Design review of a nanobody against ribosomal protein uL18

The target is large ribosomal subunit protein uL18 from Hydrogenobaculum sp.

Target sequence: MKLTREEKRIKRHRRIRKKISGTASRPRLCMYRSLNAFYASLVDDITGNAILTVSSLGKEYVDATGKRGGKSIEAVQKVAEILVQKAKEKGIDKAVFDRSGYLYHGKVKAFAEKCRELGLIN

Starting nanobody, with both chains numbered sequentially: QVQLVESGGGLVQPGGSLRLSCVASGFTSDQEFLNAWGWFRQAPGKEREGLSRISRDGSSTTSYSDSVKGRFTISRDNAKNTVYLQMNSLKPEDTAVYYCARGLELDEDPVMWLYWGQGTQVTVSS

Here is the predicted structure of the unmutated complex.
């Protein structure tokens, strides 16, 4: 049986999750892409709950950019800026990056590098 | 701060009914993209089981598990940030802690369940 692109990503993500876990004080930074939007979350794997989630569909993103949605390099960088600011407001200094089954290049790399520039990940 | 709080559990006889409620608080307009509600349960010694889900912006129920189809009905009231589970024809095997959840409906992915309540106990016994 041939796996779809998304089924392949999910399979890769399961392998990543065997090695990467987050806590309330150092959550797991993960992301997801849909057809029209980009999402990022900080997750506490002890409770199974997200601490916060930010999206290019969110009001803060729309207010800052004048656009609703998108997953361009500029979009993922703006999502990163919003996410890091919200993390700081909640007292979260550092996270463990989870590439979420995506390859580390392009938009994924741009998102991660922005988060690193802003001090959230190493 | 996002919280999900379930209520309406309790002790009921076989064949009886209960209605569970789950109230979300701390969600803002920034988080309208969290478009899925779900109900789950976990019986002692068993894995957590998905029961039903409903979209916040749609009118259709997307799924029920075979174990509850025809007996349980999910509904929502967006103005109250509340999801409901009407449980009819309850059986002893429905005894479990029931959880609500909120998540992302991605295009071709399963729902990513990101926020969970603490649960409410339902016990079905004579």
């Amino acid at each position: 049986m041939k796996l779809t692109r998304e089924e392949k990503r999910i399979k890769r993500h399961r392998r990543i999750r065997k090695k990467i876990s987050g806590t309330a004080s150092r959550p797991r930074l993960c992301m997801y892409r849909s057809l029209n939007a980009f999402y990022a979350s900080l997750v506490d794997d002890i409770t199974g709950n997200a601490i916060l989630t930010v999206s290019s569909l969110g009001k803060e993103y729309v207010d800052a950019t004048g656009k609703r949605g998108g997953k361009s390099i500029e979009a993922v960088q703006k999502v990163a800026e919003i996410l890091v600011q919200k993390a700081k407001e909640k007292g979260i200094d550092k996270a463990v990056f989870d590439r979420s089954g995506y390859l580390y290049h392009g938009k994924v790399k741009a998102f991660a590098e922005k988060c690193r520039e802003l001090g959230l990940i190493n | 701060q996002v919280q999900l709080v379930e209520s309406g559990g309790g002790l009921v006889q076989p064949g009886g009914s209960l209605r569970l409620s789950c109230v979300a608080s701390g969600f803002t307009s920034d988080q309208e993209f969290l478009n899925a509600w779900g109900w789950f349960r976990q019986a002692p010694g068993k894995e957590r089981e998905g029961l039903s889900r409903i979209s916040r912006d749609g009118s259709s129920t997307t799924s029920y598990s075979d174990s509850v189809k025809g007996r349980f009905t999910i509904s929502r009231d967006n103005a109250k940030n509340t999801v409901y589970l009407q449980m009819n024809s309850l059986k002893p095997e429905d005894t479990a802690v029931y959880y609500c959840a909120r998540g992302l409906e991605l295009d071709e992915d399963p729902v990513m369940w990101l926020y969970w309540g603490q649960g409410t106990q339902v016990t079905v016994s004579s």

All structures, and all judgments of whether a change strengthens, weakens or preserves binding, are computed rather than measured.

In round 1, the binder carrying p.Asp30Arg in CDR1 is predicted to bind far less tightly than its parent, the starting design. Asp30 rests against target Glu60 and hydrogen bonds to its backbone despite their like charges. Arginine removes that repulsion but yields no reliable pose, suggesting that a short hydrogen bond acceptor matters more here than charge pairing.

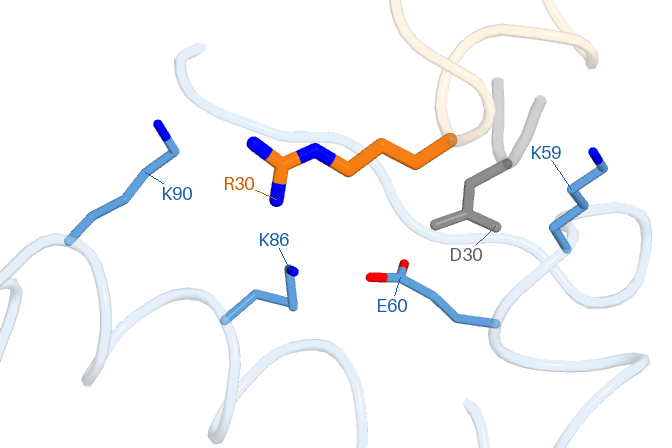
The p.Asp30Arg site, with the old side chain in gray, the new one in orange, and target Lys59, Glu60, Lys86 and Lys90 in blue. The close-ups each come from a single predicted structure, whose polar contacts are dashed; the description keeps to bonds found in a majority of the models.

Round 2 combines p.Phe33Gln in CDR1 with p.Glu108Tyr in CDR3, and the modelled complex is far looser than the parent's. Binder Phe33 lies across target Tyr39, Thr53, Val54, Ser55, Leu57 and Gly58, whereas binder Glu108 only grazes target Glu6. The variant cannot be placed with confidence. Losing the phenyl ring is the likelier cause, though the two substitutions are not separated.

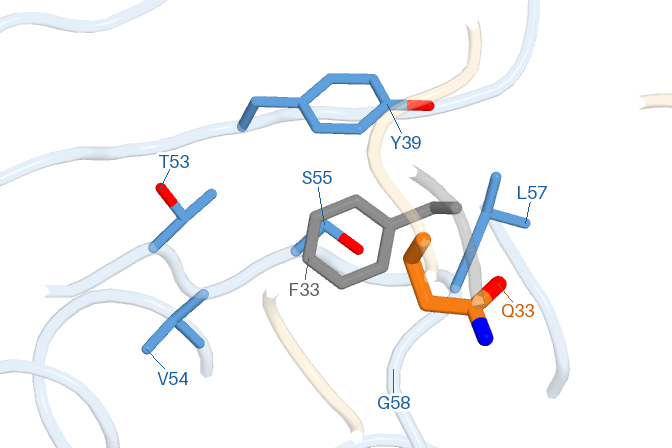
The p.Phe33Gln site with target Tyr39, Thr53, Val54, Ser55, Leu57 and Gly58.

Under p.Pro110Arg in CDR3, in round 3, predicted affinity goes up. Proline leans on target Ile10, while arginine forms a salt bridge with target Glu6 and a hydrogen bond to the backbone of target Arg33. Binder Leu106 also gains contact with target Ser34. These gains appear to outweigh the arginine's closeness to target Arg9 and the loss of two links, from binder Asp109 to target Arg9 and from binder Asp107 to the backbone of target Leu35. Asp109 also stops crowding the like charge of target Glu6. This variant becomes the parent.

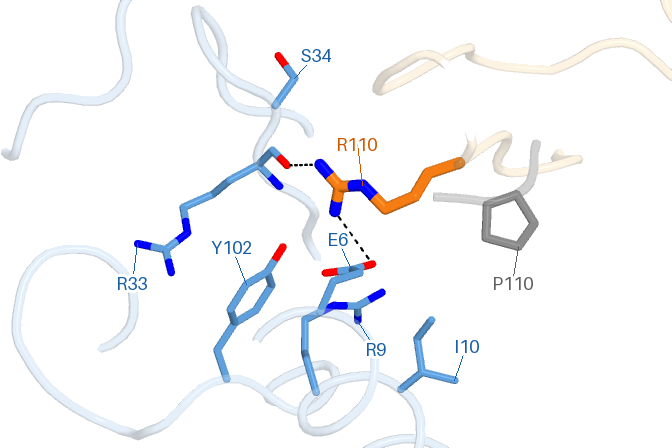
The p.Pro110Arg site with target Glu6, Arg9, Ile10 and Arg33.

With p.Phe33Leu and the CDR3 substitution p.Tyr115His, in round 4, the binder's computed hold is far weaker. Leucine reaches only Ser55 and Leu57 of the target patch that the ring covers. Histidine stays against target Ala50 but lacks tyrosine's hydrogen bond to target Thr53. The binder shifts, and its Asp30 loses hydrogen bonds to the backbone of target Lys59 and Glu60. Either substitution could contribute, and neither is kept.

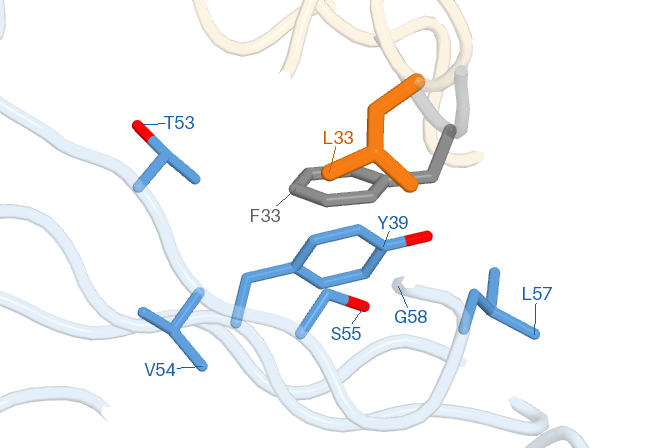
The p.Phe33Leu site with target Tyr39, Thr53, Ser55 and Leu57.

The round 5 variant, p.Gln31Glu in CDR1, is expected to bind about as tightly as the parent. Glutamine brushes target Thr53, and glutamate brushes target Lys86 as well without forming a salt bridge. The position seems too peripheral for the added charge to count, and the parent stays.

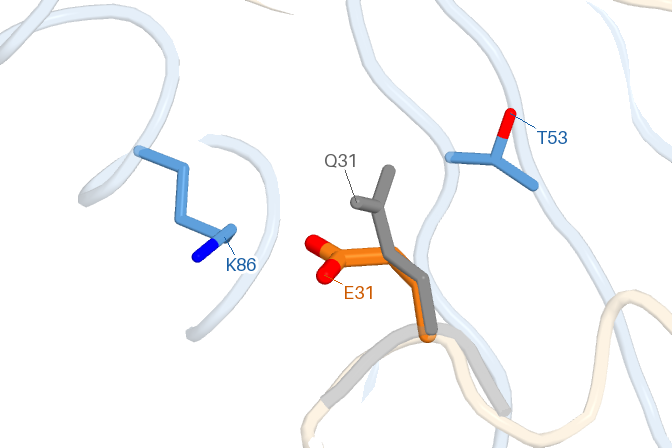
The p.Gln31Glu site with target Thr53 and Lys86.

In round 6, the modelled complex bearing p.Ser29Gly in CDR1 is about as tight as the parent's. Both residues only skim target Lys59. Binder Asp30 loses its hydrogen bonds to the target backbone at little apparent cost, so those bonds alone probably do not explain round 1, where arginine's bulk or charge may also matter. Serine is retained.

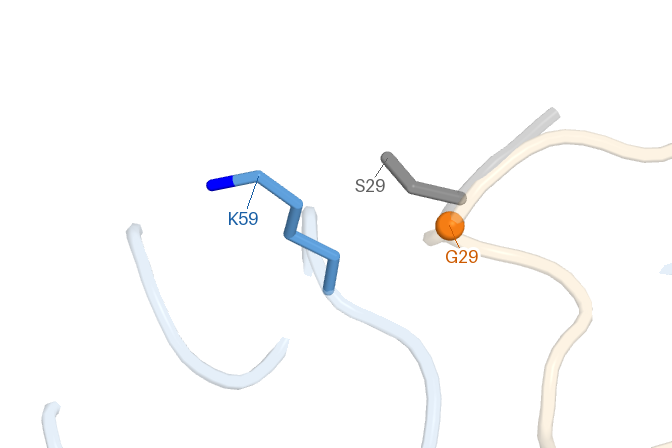
The p.Ser29Gly site with target Lys59.

Under p.Arg110Ile, in round 7, predicted affinity falls sharply. Isoleucine can supply neither the salt bridge to target Glu6 nor a side-chain hydrogen bond to target Arg33, and no dependable pose emerges. Proline lacks these too yet supports a pose, so isoleucine's branched shape may also suit the loop poorly. Arginine stays.

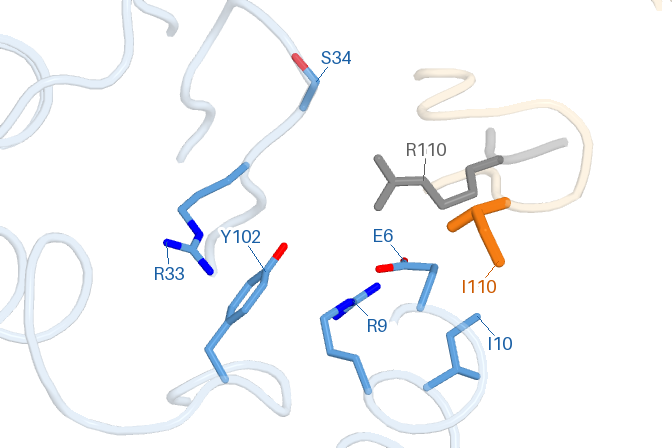
The p.Arg110Ile site with target Glu6, Arg9, Ile10 and Arg33.

Round 8 pairs p.Leu114Phe with p.Tyr115Val at the end of CDR3, and the computed hold is far weaker. In the parent, Leu114 makes a backbone-to-backbone hydrogen bond with target Ala50, while Tyr115 covers that alanine and hydrogen bonds to target Thr53. The variant has no trustworthy pose. Valine lacks tyrosine's reach and hydroxyl, and phenylalanine may crowd the backbone pairing, but their shares are unknown.

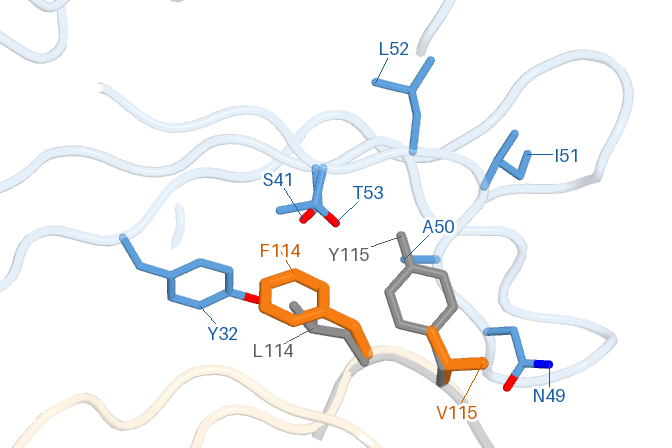
The p.Leu114Phe and p.Tyr115Val sites with target Ser41, Asn49, Ala50 and Thr53.

In round 9, the p.Phe33Gly variant is predicted to bind far less tightly than the parent. Glycine leaves no side chain to cover the target patch around Tyr39 and Val54, and the binder's placement becomes uncertain. This single substitution points to the ring as an anchor, although added loop flexibility may also hurt.

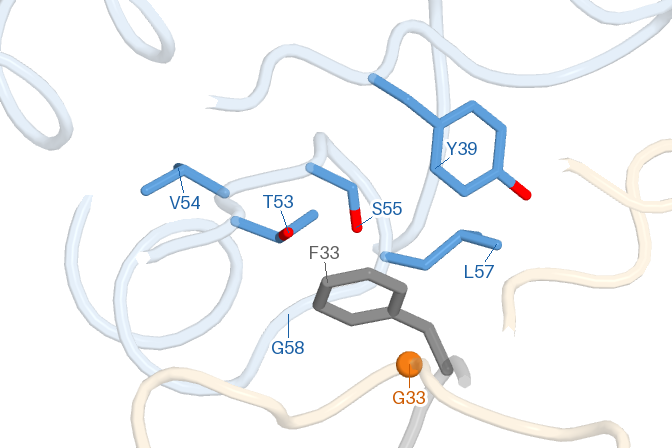
The p.Phe33Gly site with target Tyr39, Val54, Ser55 and Leu57.

With p.Met112Gly and p.Leu114Asp in CDR3, the round 10 complex is predicted to be far looser. The parent's Met112 rests on target Tyr32, and its Leu114 pairs with the backbone of target Ala50. No convincing pose remains. Glycine removes nonpolar packing and aspartate brings a charge that is costly to bury, so either could be responsible.

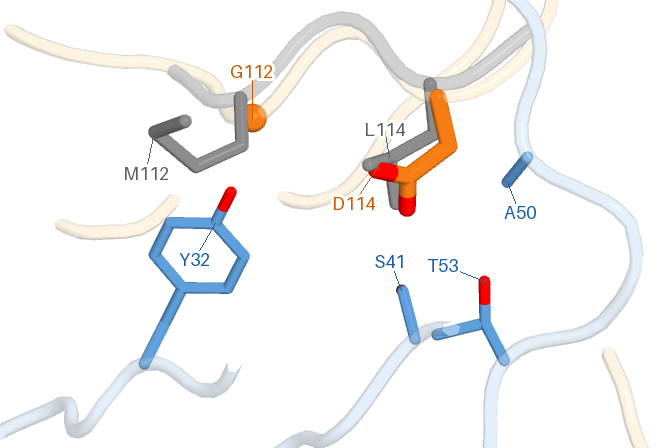
The p.Met112Gly and p.Leu114Asp sites with target Tyr32, Ser41, Ala50 and Thr53.

Under p.Trp37Met in CDR1 and p.Glu105Asp in CDR3, in round 11, predicted affinity rises. Neither position touches the target consistently, before or after, and binder Leu106 loses its contact with target Ser34. The contacts do not explain the gain. An effect on loop shape is possible, but neither substitution can be credited alone. Both pass into the new parent.

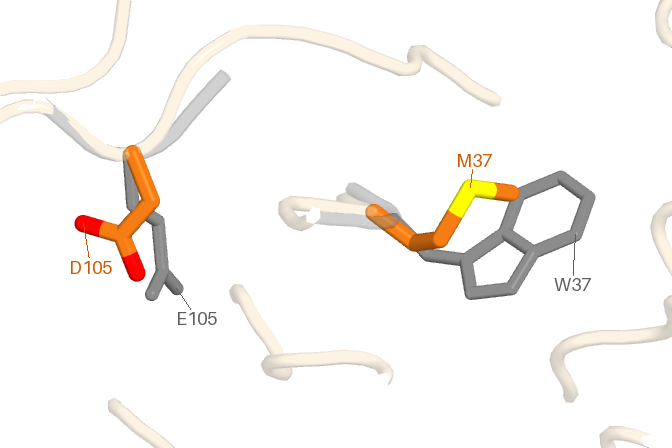
The p.Trp37Met and p.Glu105Asp sites, with no target residue near enough to draw.

In the p.Phe33Ser variant of round 12, the modelled hold is far weaker. Small, polar serine cannot span the target surface from Tyr39 to Leu57 as phenylalanine does, which probably explains why no reliable pose is found.

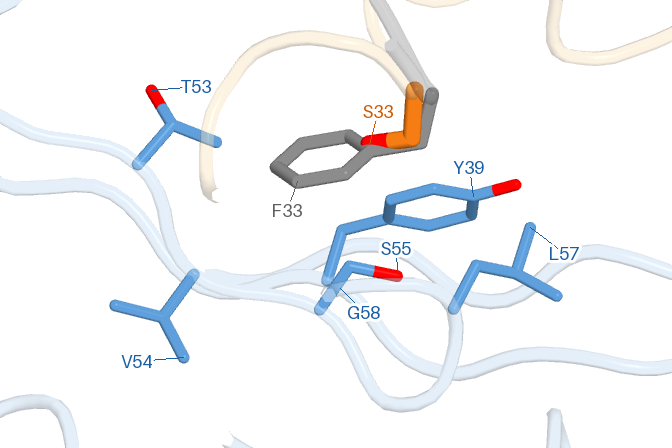
The p.Phe33Ser site with target Tyr39, Thr53, Ser55 and Leu57.

Round 13 applies p.Phe33Gly to the current parent, and the variant is expected to bind far less tightly. The pose shifts, and glycine only grazes target Tyr39, Ser55 and Leu57. The round 11 substitutions evidently do not make up for the missing ring.

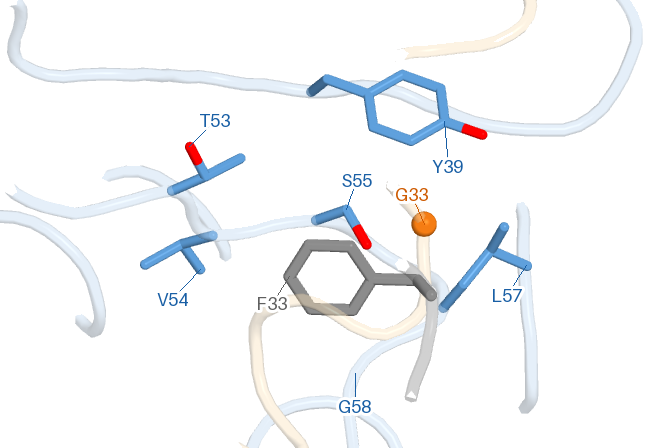
The p.Phe33Gly site with target Tyr39, Ser55, Leu57 and Gly58.

In round 14, the complex bearing p.Phe33Leu alone is computed to be far looser than the parent's. Leucine again meets only target Ser55 and Leu57, and binder Tyr115 loses its hydrogen bond to target Thr53. Hydrophobicity thus seems insufficient without a broad, flat ring. Leucine could also account for round 4, which leaves the effect of histidine at binder position 115 unresolved.

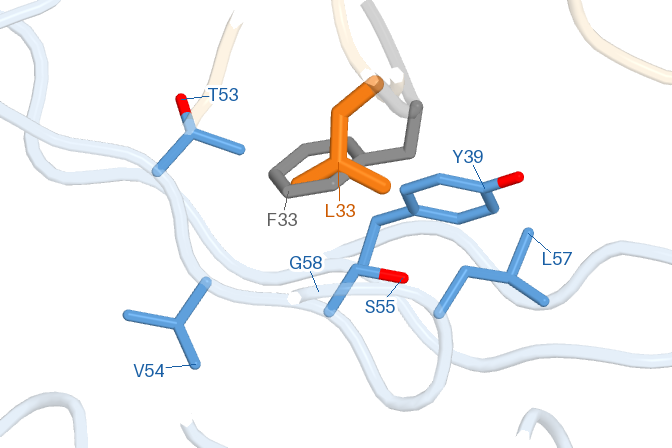
The p.Phe33Leu site with target Thr53, Val54, Ser55 and Leu57.

Under p.Leu104Asp and p.Arg110Gln in CDR3, in round 15, predicted affinity drops steeply. The parent sets Leu104 against target Tyr39, and Arg110 against target Glu6 and Ile10. The variant adopts a different pose, in which its Asp104 forms a salt bridge with target Arg99 and a hydrogen bond to the backbone of target Tyr104, while its Gln110 has no lasting contact. The new links apparently do not repay the lost ones, and the parent stands.

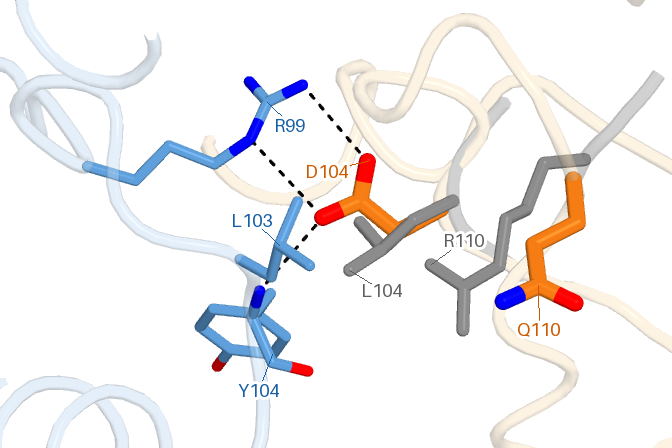
The p.Leu104Asp and p.Arg110Gln sites with target Arg99, Leu103 and Tyr104.

With p.Phe33Asn, in round 16, the binder's computed hold is far weaker. A short polar amide replaces the ring lying over target Tyr39 and Val54, and the binder cannot be positioned reliably. This fits a need for a large nonpolar face.

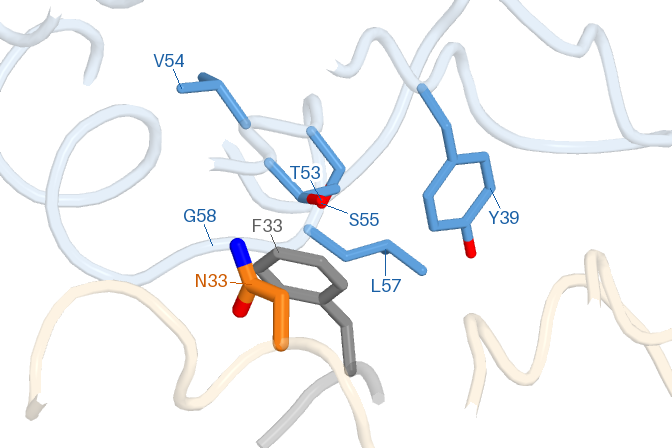
The p.Phe33Asn site with target Tyr39, Thr53, Val54 and Leu57.

The round 17 variant, p.Met112Ile in CDR3, is predicted to bind more tightly than the parent. Isoleucine keeps methionine's contact with target Tyr32, and nearby binder Leu114 now nestles against target Ala50. The stiffer, branched side chain may steady this stretch of the loop while preserving its nonpolar packing. The substitution is carried forward.

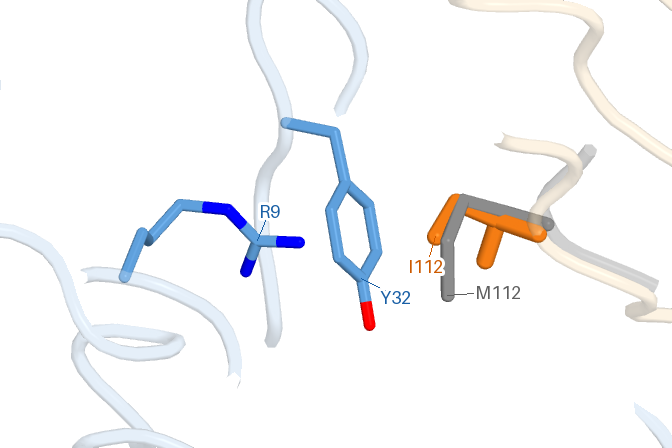
The p.Met112Ile site with target Arg9 and Tyr32.

In round 18, the modelled complex bearing p.Leu106Tyr in CDR3 is looser than the parent's. Leucine sits among target Tyr32, Ser34 and Tyr39, whereas tyrosine hydrogen bonds to target Glu6 and Arg9. Binder Arg110 loses its salt bridge to that glutamate, and binder Asp107 brings a like charge close to it. The new bonds seem a poor trade for the packing and charge pairing, so leucine stays.

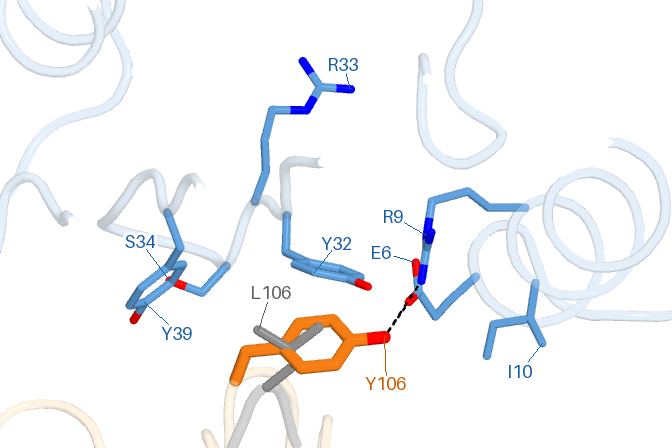
The p.Leu106Tyr site with target Glu6, Arg9, Tyr32, Ser34 and Tyr39.

The best design overall is the round 17 variant, carrying p.Trp37Met, p.Glu105Asp, p.Pro110Arg and p.Met112Ile. It is predicted to bind far better than the start, and its interface is modelled with confidence.

Final nanobody: QVQLVESGGGLVQPGGSLRLSCVASGFTSDQEFLNAMGWFRQAPGKEREGLSRISRDGSSTTSYSDSVKGRFTISRDNAKNTVYLQMNSLKPEDTAVYYCARGLDLDEDRVIWLYWGQGTQVTVSS

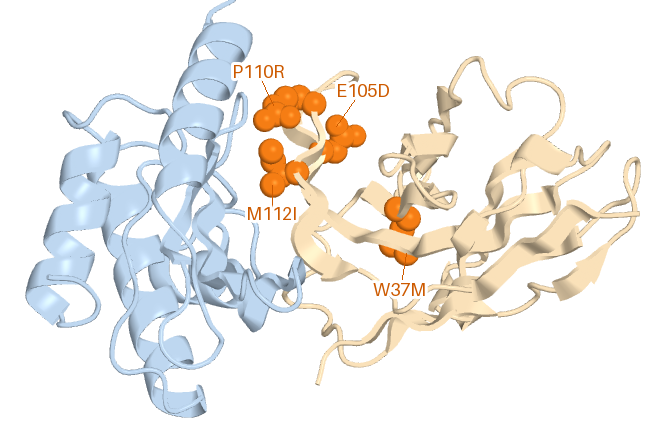
The whole final complex, with the target in pale blue, the binder in pale orange and the side chains that differ from the start as orange spheres.

The predictions most consistently favor phenylalanine at binder position 33, spread over target Tyr39, Thr53, Val54, Ser55, Leu57 and Gly58. Smaller or polar replacements all fare far worse, and other aromatics are untested. Binder position 30 favors aspartate over arginine beside the backbone of target Lys59 and Glu60, while binder positions 29 and 31 tolerate the changes tried.

In CDR3, the predictions favor Arg110 paired with target Glu6, and aliphatic side chains against the target's tyrosines: binder Ile112 on Tyr32, Leu106 on Tyr32 and Tyr39, and Leu104 on Tyr39. Binder Leu114, Tyr115 and framework Trp116 secure the target strand at Asn49, Ala50 and Thr53. Binder positions 104, 114 and 115 are tested only in paired substitutions, and Met37 and Asp105 are likewise supported only together. The changes to avoid are shrinking the ring at binder position 33, trading CDR3's nonpolar contacts for glycine or acidic residues, and disturbing the salt bridge to target Glu6.